Target, adenosylmethionine decarboxylase from Pseudomonadota: MTERLPPIVPPGQHLLIDFWGARHLTDLSRIEKALREAAEACGATILKLMLHGFGEGAGITGVAILAESHISIHTWPELDYAALDIFMCGACDPQKALPCLRAHFEPSTESIISHRRGGTSAQAIK

Starting binder, an 87-residue minibinder: GSSEERRRKRIKRARLEQMIKFLGWLAEVLEEADEDEPEYIVDTFDDLAERHRAEFEEMKDDISPEQRAEFRRELQKLRDLLERKRS

Backbone model:
């Protein structure tokens, strides 16, 4: 992090994903696998993964906590809709998660918004 | 059309209900944790709380006073727990 190379801090990347007409939105084990594969595809290490189902037609919510990054998911099976937020710092590329997420959720249509922020965050790390 | 507007309002309502439950769940996780909760969990939950607060602000005009109060109560409970873990 304190190397004398050009950027002080690699930029953070925030990927906002909406999947419409999505499938498998109440399958806890499948969603867990999707999040693990997404983190692996991005080169990130999962520190903790937590999923929670709300029952009664409500979907699943969850968080994969990564080193200096995270992935969150919320599913609405009654709407065939899933929303994922991927935030990654450092060398990890959240765009690499998209192919496996598409394979797991099989959306009919999608919306993906990507924000890149140049980094002074290393000055604030400590 | 009007059918798309009804669908969009249904989505906002469903998202709010799940956001309230999600914040409550995060607070339960913190309440059950030992005093030495790892910093990365606290940092992540703090970021999630702020992101859900921001989403709530975008939709608050479509939310009843009762639902607004419920969301704010769950958010404040979570933030109070996060402050304790950092102290």

The site lay mostly on the target's strands, with hydrophobic M50, V63 and I65, polar H14, H70 and H74, and aromatic W76 and Y81. Loops added F54, E78 and L79. The binder met this surface with its first two helices. Nothing was tested at the bench, so all the structures and binding outcomes here are a model's predictions.

The first step combined F22Y and I41A, and the binder ended up with weaker predicted binding. On helix 1, tyrosine kept the phenylalanine's contacts with target T61 and H74. On helix 2, I41 had rested against target K48 and I65, whereas alanine only grazed I65. Binder R51 also lost its hydrogen bond to target H14. The smaller side chain at 41 was a plausible cause, though the added hydroxyl at 22 may have contributed.

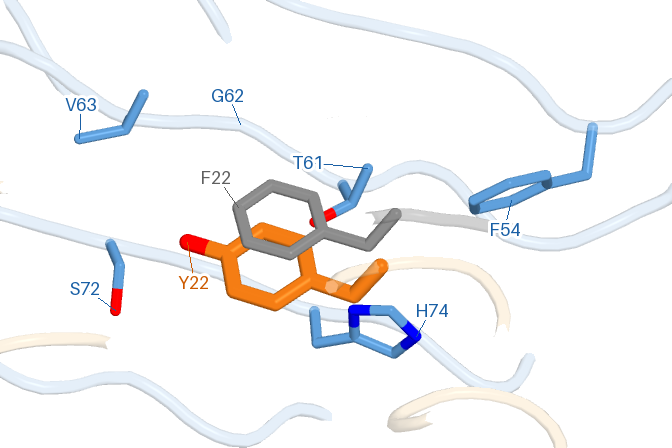
F22Y near target T61, V63 and H74, with the old side chain gray, the new one orange and target residues blue. Dashes in these pictures mark polar contacts in a single prediction; some don't hold up in repeat predictions, and the text doesn't count them.

In step two, predicted binding by the R15A and Y40L variant trailed that of the starting design. Alanine on helix 1 still touched target W76 but could not make the arginine's hydrogen bond to Y81. Leucine on helix 2 stayed on target I65, trading L47 for A67 and E68. Binder R51 also left target H14, so no single loss could be blamed.

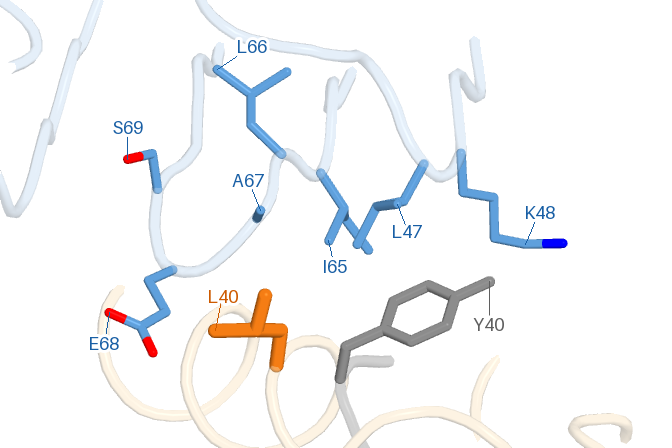
Y40L among target L47, I65, A67 and E68.

With T44S, L48M and R51K in place at step three, the binder was predicted to fall far below the starting design. These helix 2 positions had contacted target I65 and H70, V63, and H14, respectively. The variant could not be placed reliably on the target, leaving no new contacts to inspect. Each substitution looked conservative, but together they altered much of one helical face.

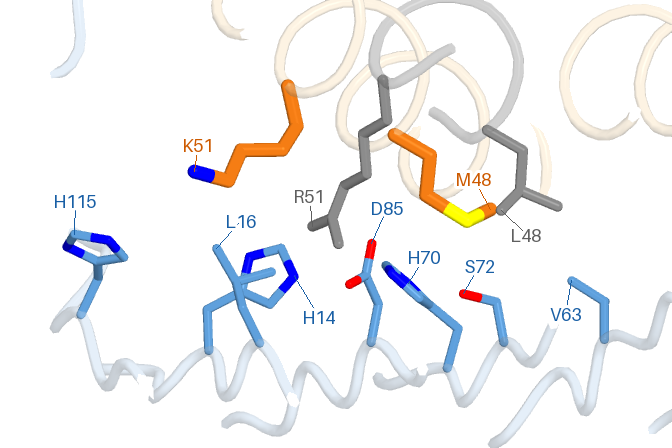
R51K and L48M near target H14, V63 and H70.

The computed affinity conferred by I11N, W25F and T44A in step four was below that of the starting design. Binder I11 had touched target L79, and T44 had touched I65 and H70; neither replacement held a steady contact. On helix 1, W25 had spread over target M50, L51, H52 and T61, while the smaller phenylalanine met M50, G62 and V63. The binder shifted, bringing its V29 onto target M50 and its F45 onto I65, apparently without making up the losses.

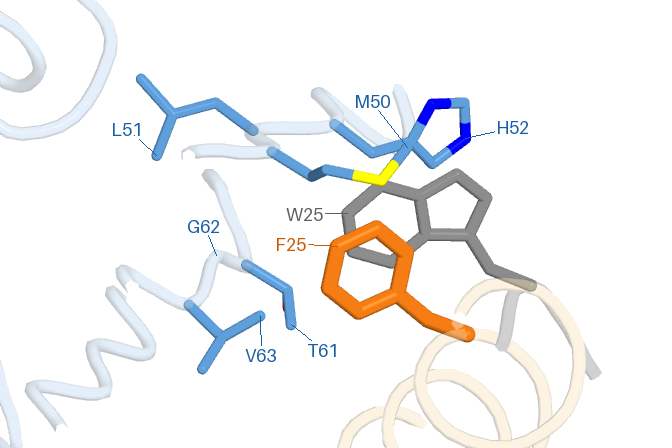
W25F beside target M50, L51, H52 and V63.

Step five brought K21M and D47Y, and the binder came out worse in predicted binding. Methionine on helix 1 touched target F54, as lysine had. On helix 2, the aspartate's hydrogen bond to target H70 gave way to tyrosine contacts with H14 and R117, and binder R51 lost its hydrogen bond to H14. The lost polar contacts may have mattered, but D47Y was not tried separately.

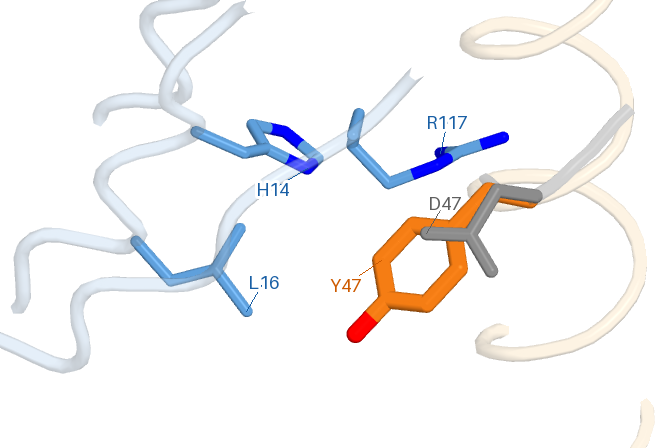
D47Y near target H14 and R117, with the old binder laid onto the new pose.

In step six, modelled binding by the K21E variant fell short of the starting design's. Both side chains lay against target F54, so the contacts did not explain the result. One possibility is that a positive charge suited the neighbourhood of this aromatic ring better than a negative one.

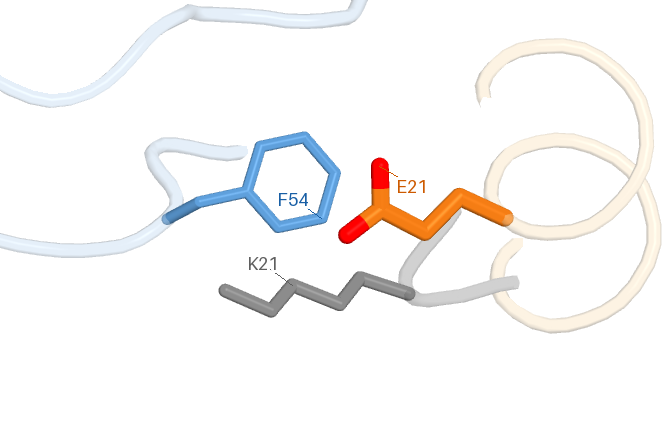
K21E next to target F54.

With I41F and R51L in place at step seven, the binder was predicted to outperform the starting design. Phenylalanine kept the isoleucine's contacts with target K48 and I65 and also reached M50, whose flexible, sulfur-containing side chain is a good partner for an aromatic ring. Leucine gave up the arginine's hydrogen bond to target H14 and lay against D85. In a binder loop, E37 gained a salt bridge to target K48. Fuller hydrophobic coverage may have helped, though the credit belonged to the pair, and both were carried forward in the best design so far.

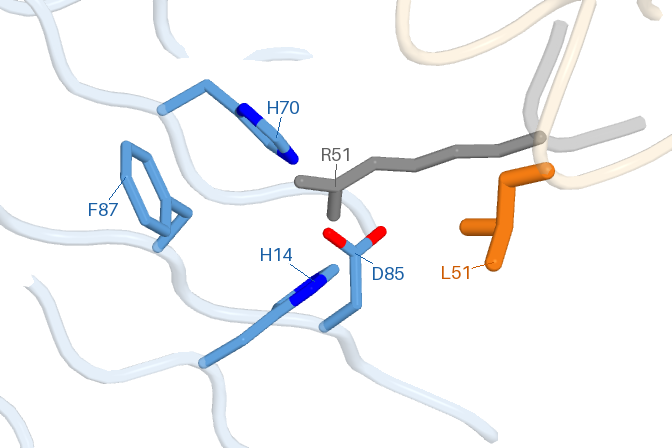
R51L near target H14, H70 and D85.

The expected affinity conferred by T44V in step eight roughly equalled that of the best design so far. Valine has nearly the shape of threonine, with a methyl replacing the hydroxyl, and it touched the same target residues, I65 and H70. Shape therefore seemed more important here than the hydroxyl. Binder E37 lost its salt bridge, and T44 was retained.

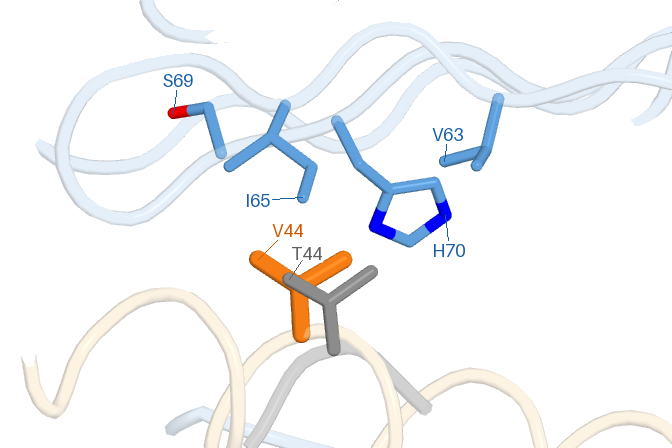
T44V beside target I65 and H70.

As for K21M, tried alone in step nine, the binder ended up with poorer predicted binding than the best design so far. Contact with target F54 persisted and again offered no explanation. Both neutral and acidic replacements had now fared worse, suggesting that lysine's positive charge was useful, so K21 stayed.

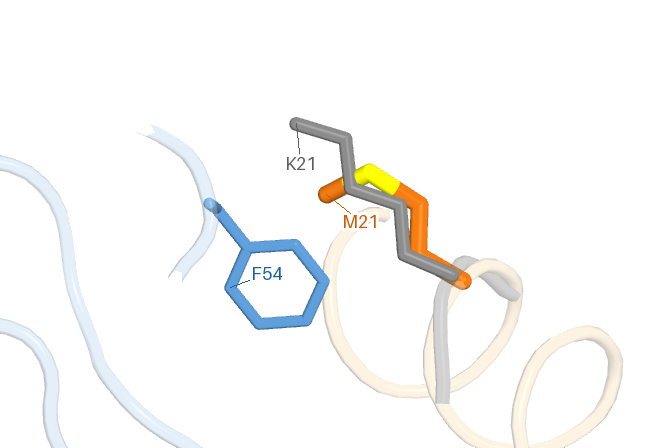
K21M next to target F54.

In step ten, predicted binding by the I11H variant resembled that of the best design so far. Histidine on helix 1 kept the contact with target L79 and added Y81, while binder E37 lost its salt bridge. The position seemed able to take a ring as well as a branched chain, but with no clear gain, I11 remained.

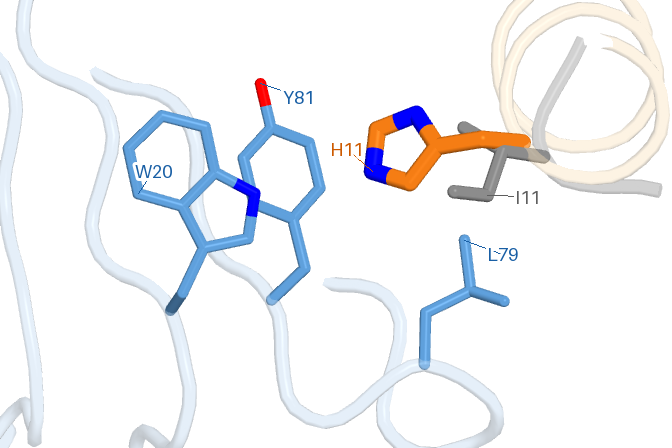
I11H near target L79 and Y81.

With Q18T and F22L in place at step eleven, the binder was predicted to do far worse than the best design so far. On helix 1, Q18 had touched target F54 and W76 and hydrogen-bonded to H74 and the backbone of T75. The shorter threonine merely touched H74. F22 had covered target T61, V63 and H74, whereas leucine only brushed the first two. Losing both the amide's reach and the broad ring probably weakened the middle of the interface.

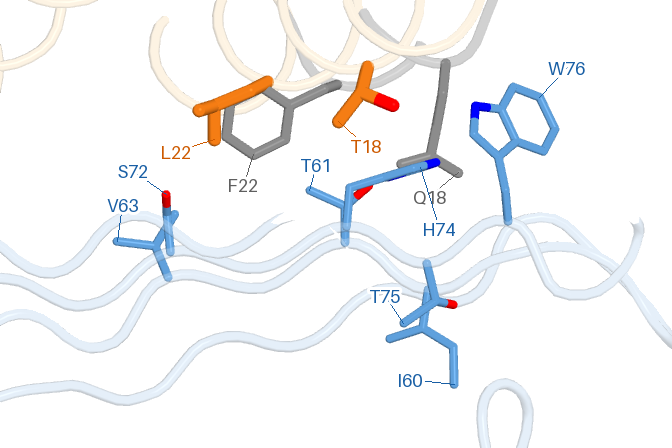
Q18T and F22L facing target T61, V63, H74, T75 and W76.

The modelled affinity conferred by R7M and Y40W in step twelve lagged far behind that of the best design so far. Binder R7, early in helix 1, had only skimmed target W20, and methionine found no steady partner. Tryptophan at 40 touched target L47 in place of the tyrosine's I65. Elsewhere, binder Q18 lost its hydrogen bond to H74, E37 its salt bridge and T44 its contact with H70. Such scattered losses suggested that the bulkier ring might have disturbed how the binder sat.

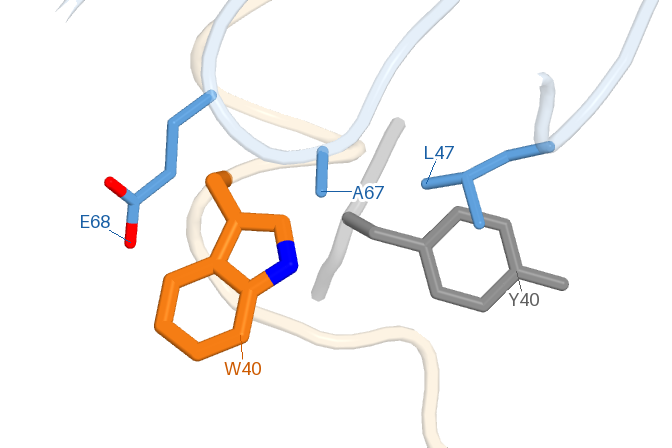
Y40W near target L47, A67 and E68, with the old binder laid onto the new pose.

Step thirteen combined F22I, E37N and L48N, and predicted binding ended up far weaker than for the best design so far. No dependable bound arrangement emerged. Binder F22 and L48 had both contacted target V63, so the substitutions removed a ring and put a polar amide at the same hydrophobic patch. E37N also removed the charge that paired with target K48. The hydrophobic changes seemed likelier causes, since steps eight and ten had lost that salt bridge at little apparent cost.

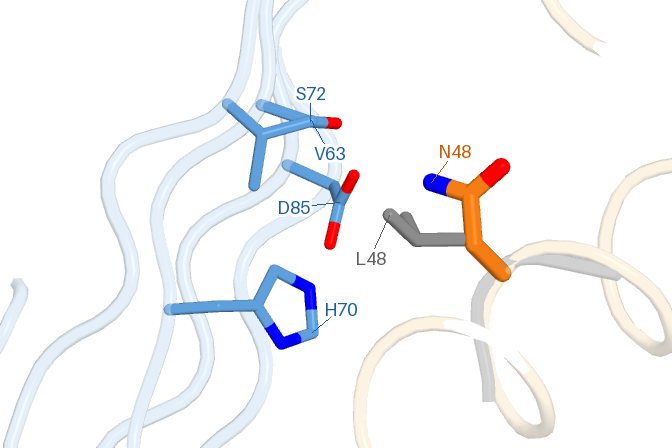
L48N near target V63 and H70, with the variant laid onto the earlier design's pose.

In step fourteen, computed binding by the R15I variant surpassed that of the best design so far. By this stage the arginine touched target W76 and Y81 without its original hydrogen bond. Isoleucine kept both contacts, and binder Q18 settled against target H74. A compact hydrophobic side chain may have suited these rings better than a long, charged one. R15I was carried forward.

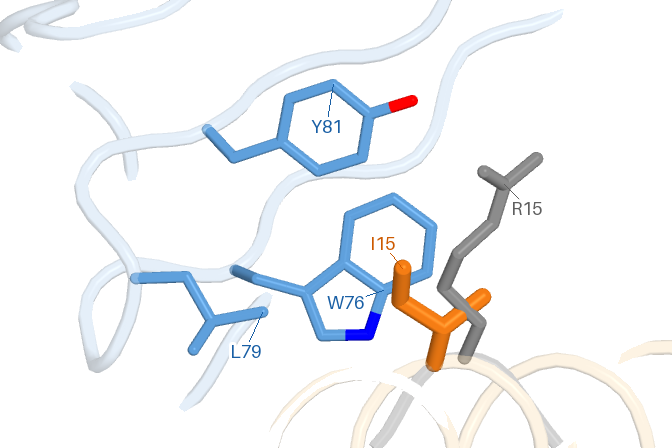
R15I beside target W76, L79 and Y81.

With A14I, M19Y and R72E in place at step fifteen, the binder was predicted to improve on the best design so far. Binder A14 had made a backbone hydrogen bond to target W76; isoleucine instead lay against the target loop at E78 and L79. M19 had lacked a steady partner, but tyrosine reached target H74 and W76, bringing a ring to two other rings. Position 72, on helix 3, had no stable contact before or after. The added surface on helix 1 was the likeliest explanation, although no substitution was isolated. All three were carried forward.

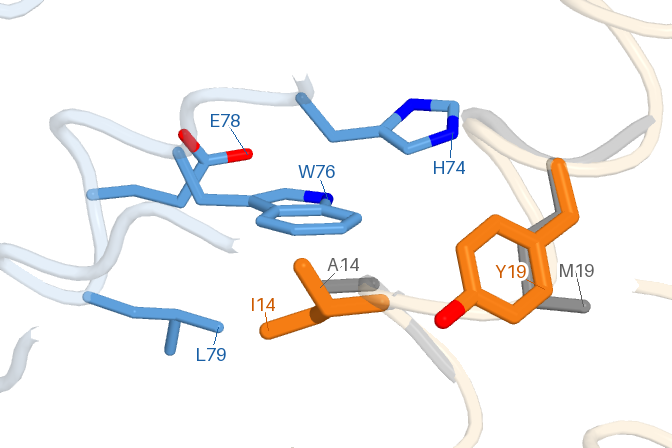
A14I and M19Y against target H74, W76, E78 and L79.

The predicted affinity conferred by E70A in step sixteen was about level with that of the best design so far. Neither side chain at this helix 3 position made lasting contact with the target, which fitted the neutral result. E70 was kept.

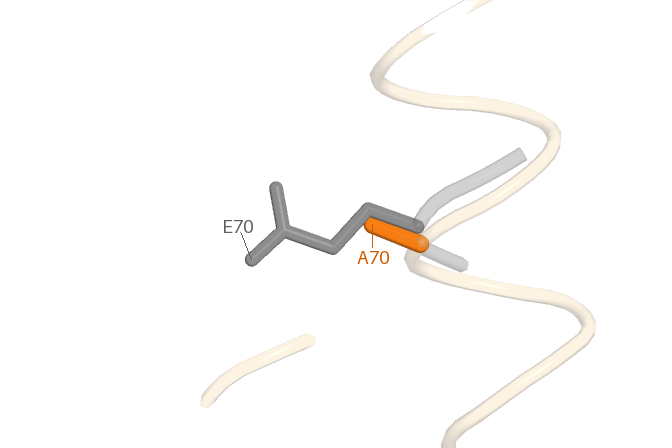
E70A, with no target residue close enough to be drawn.

As for Q18D, W25M and F41M in step seventeen, the binder ended up far below the best design so far in predicted binding. Aspartate kept the glutamine's contacts except the hydrogen bond to the backbone of target T75, which its shorter chain and lack of an amide donor could explain. Of the tryptophan's broad footprint, methionine at 25 retained only target M50, and methionine at 41 kept I65 but lost K48 and M50. Binder I14 left target L79, and the E37 salt bridge broke. New contacts from binder F22, F45 and H52 apparently did not compensate.

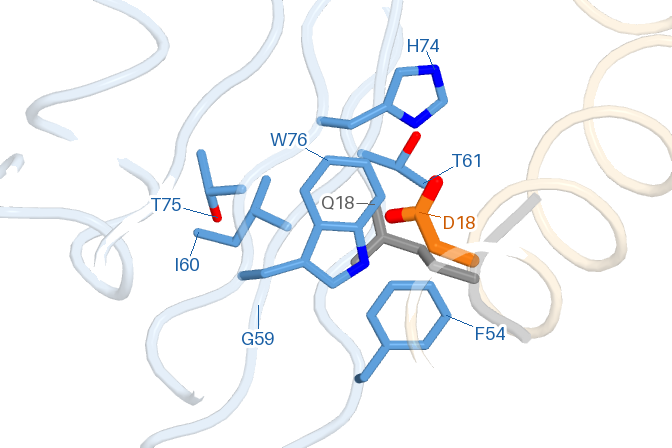
Q18D among target F54, H74, T75 and W76.

The best design overall came from step fifteen. It carried A14I, R15I, M19Y, I41F, R51L and R72E, had a confidently modelled interface, and was predicted to bind far better than the start.

Final binder: GSSEERRRKRIKRIILEQYIKFLGWLAEVLEEADEDEPEYFVDTFDDLAELHRAEFEEMKDDISPEQRAEFERELQKLRDLLERKRS

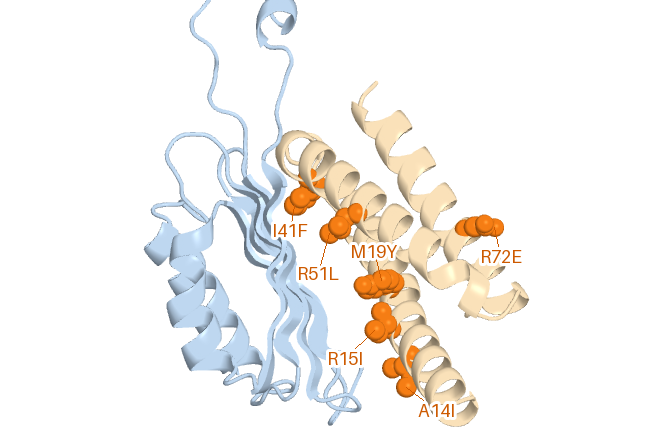
The final complex, with the target pale blue, the binder pale orange and side chains that differ from the start as orange spheres.

The predictions favored broad hydrophobic coverage of the target's strands, with aromatic binder residues F22 over T61, V63 and H74, W25 over M50 and its neighbours, and F41 over K48, M50 and I65. On helix 2, binder Y40 and a threonine or valine at 44 met target I65, L48 covered V63, and leucine could stand at 51. Around target W76 and the E78–L79 loop, the models favored isoleucine at binder position 15, along with I14 and Y19, which were only tried together.

The polar residues worth keeping in the binder appeared to be Q18, hydrogen-bonded to target H74 and the T75 backbone, and K21 beside F54. Binder H52 also hydrogen-bonded to target H74 but was never varied, while the E37 salt bridge seemed dispensable. The predictions argued against replacing K21 with glutamate or methionine. With the caution that these changes came in combinations, they also disfavored shrinking the aromatics at 22, 25 and 41, shortening Q18, making 48 polar, or putting leucine or tryptophan at 40.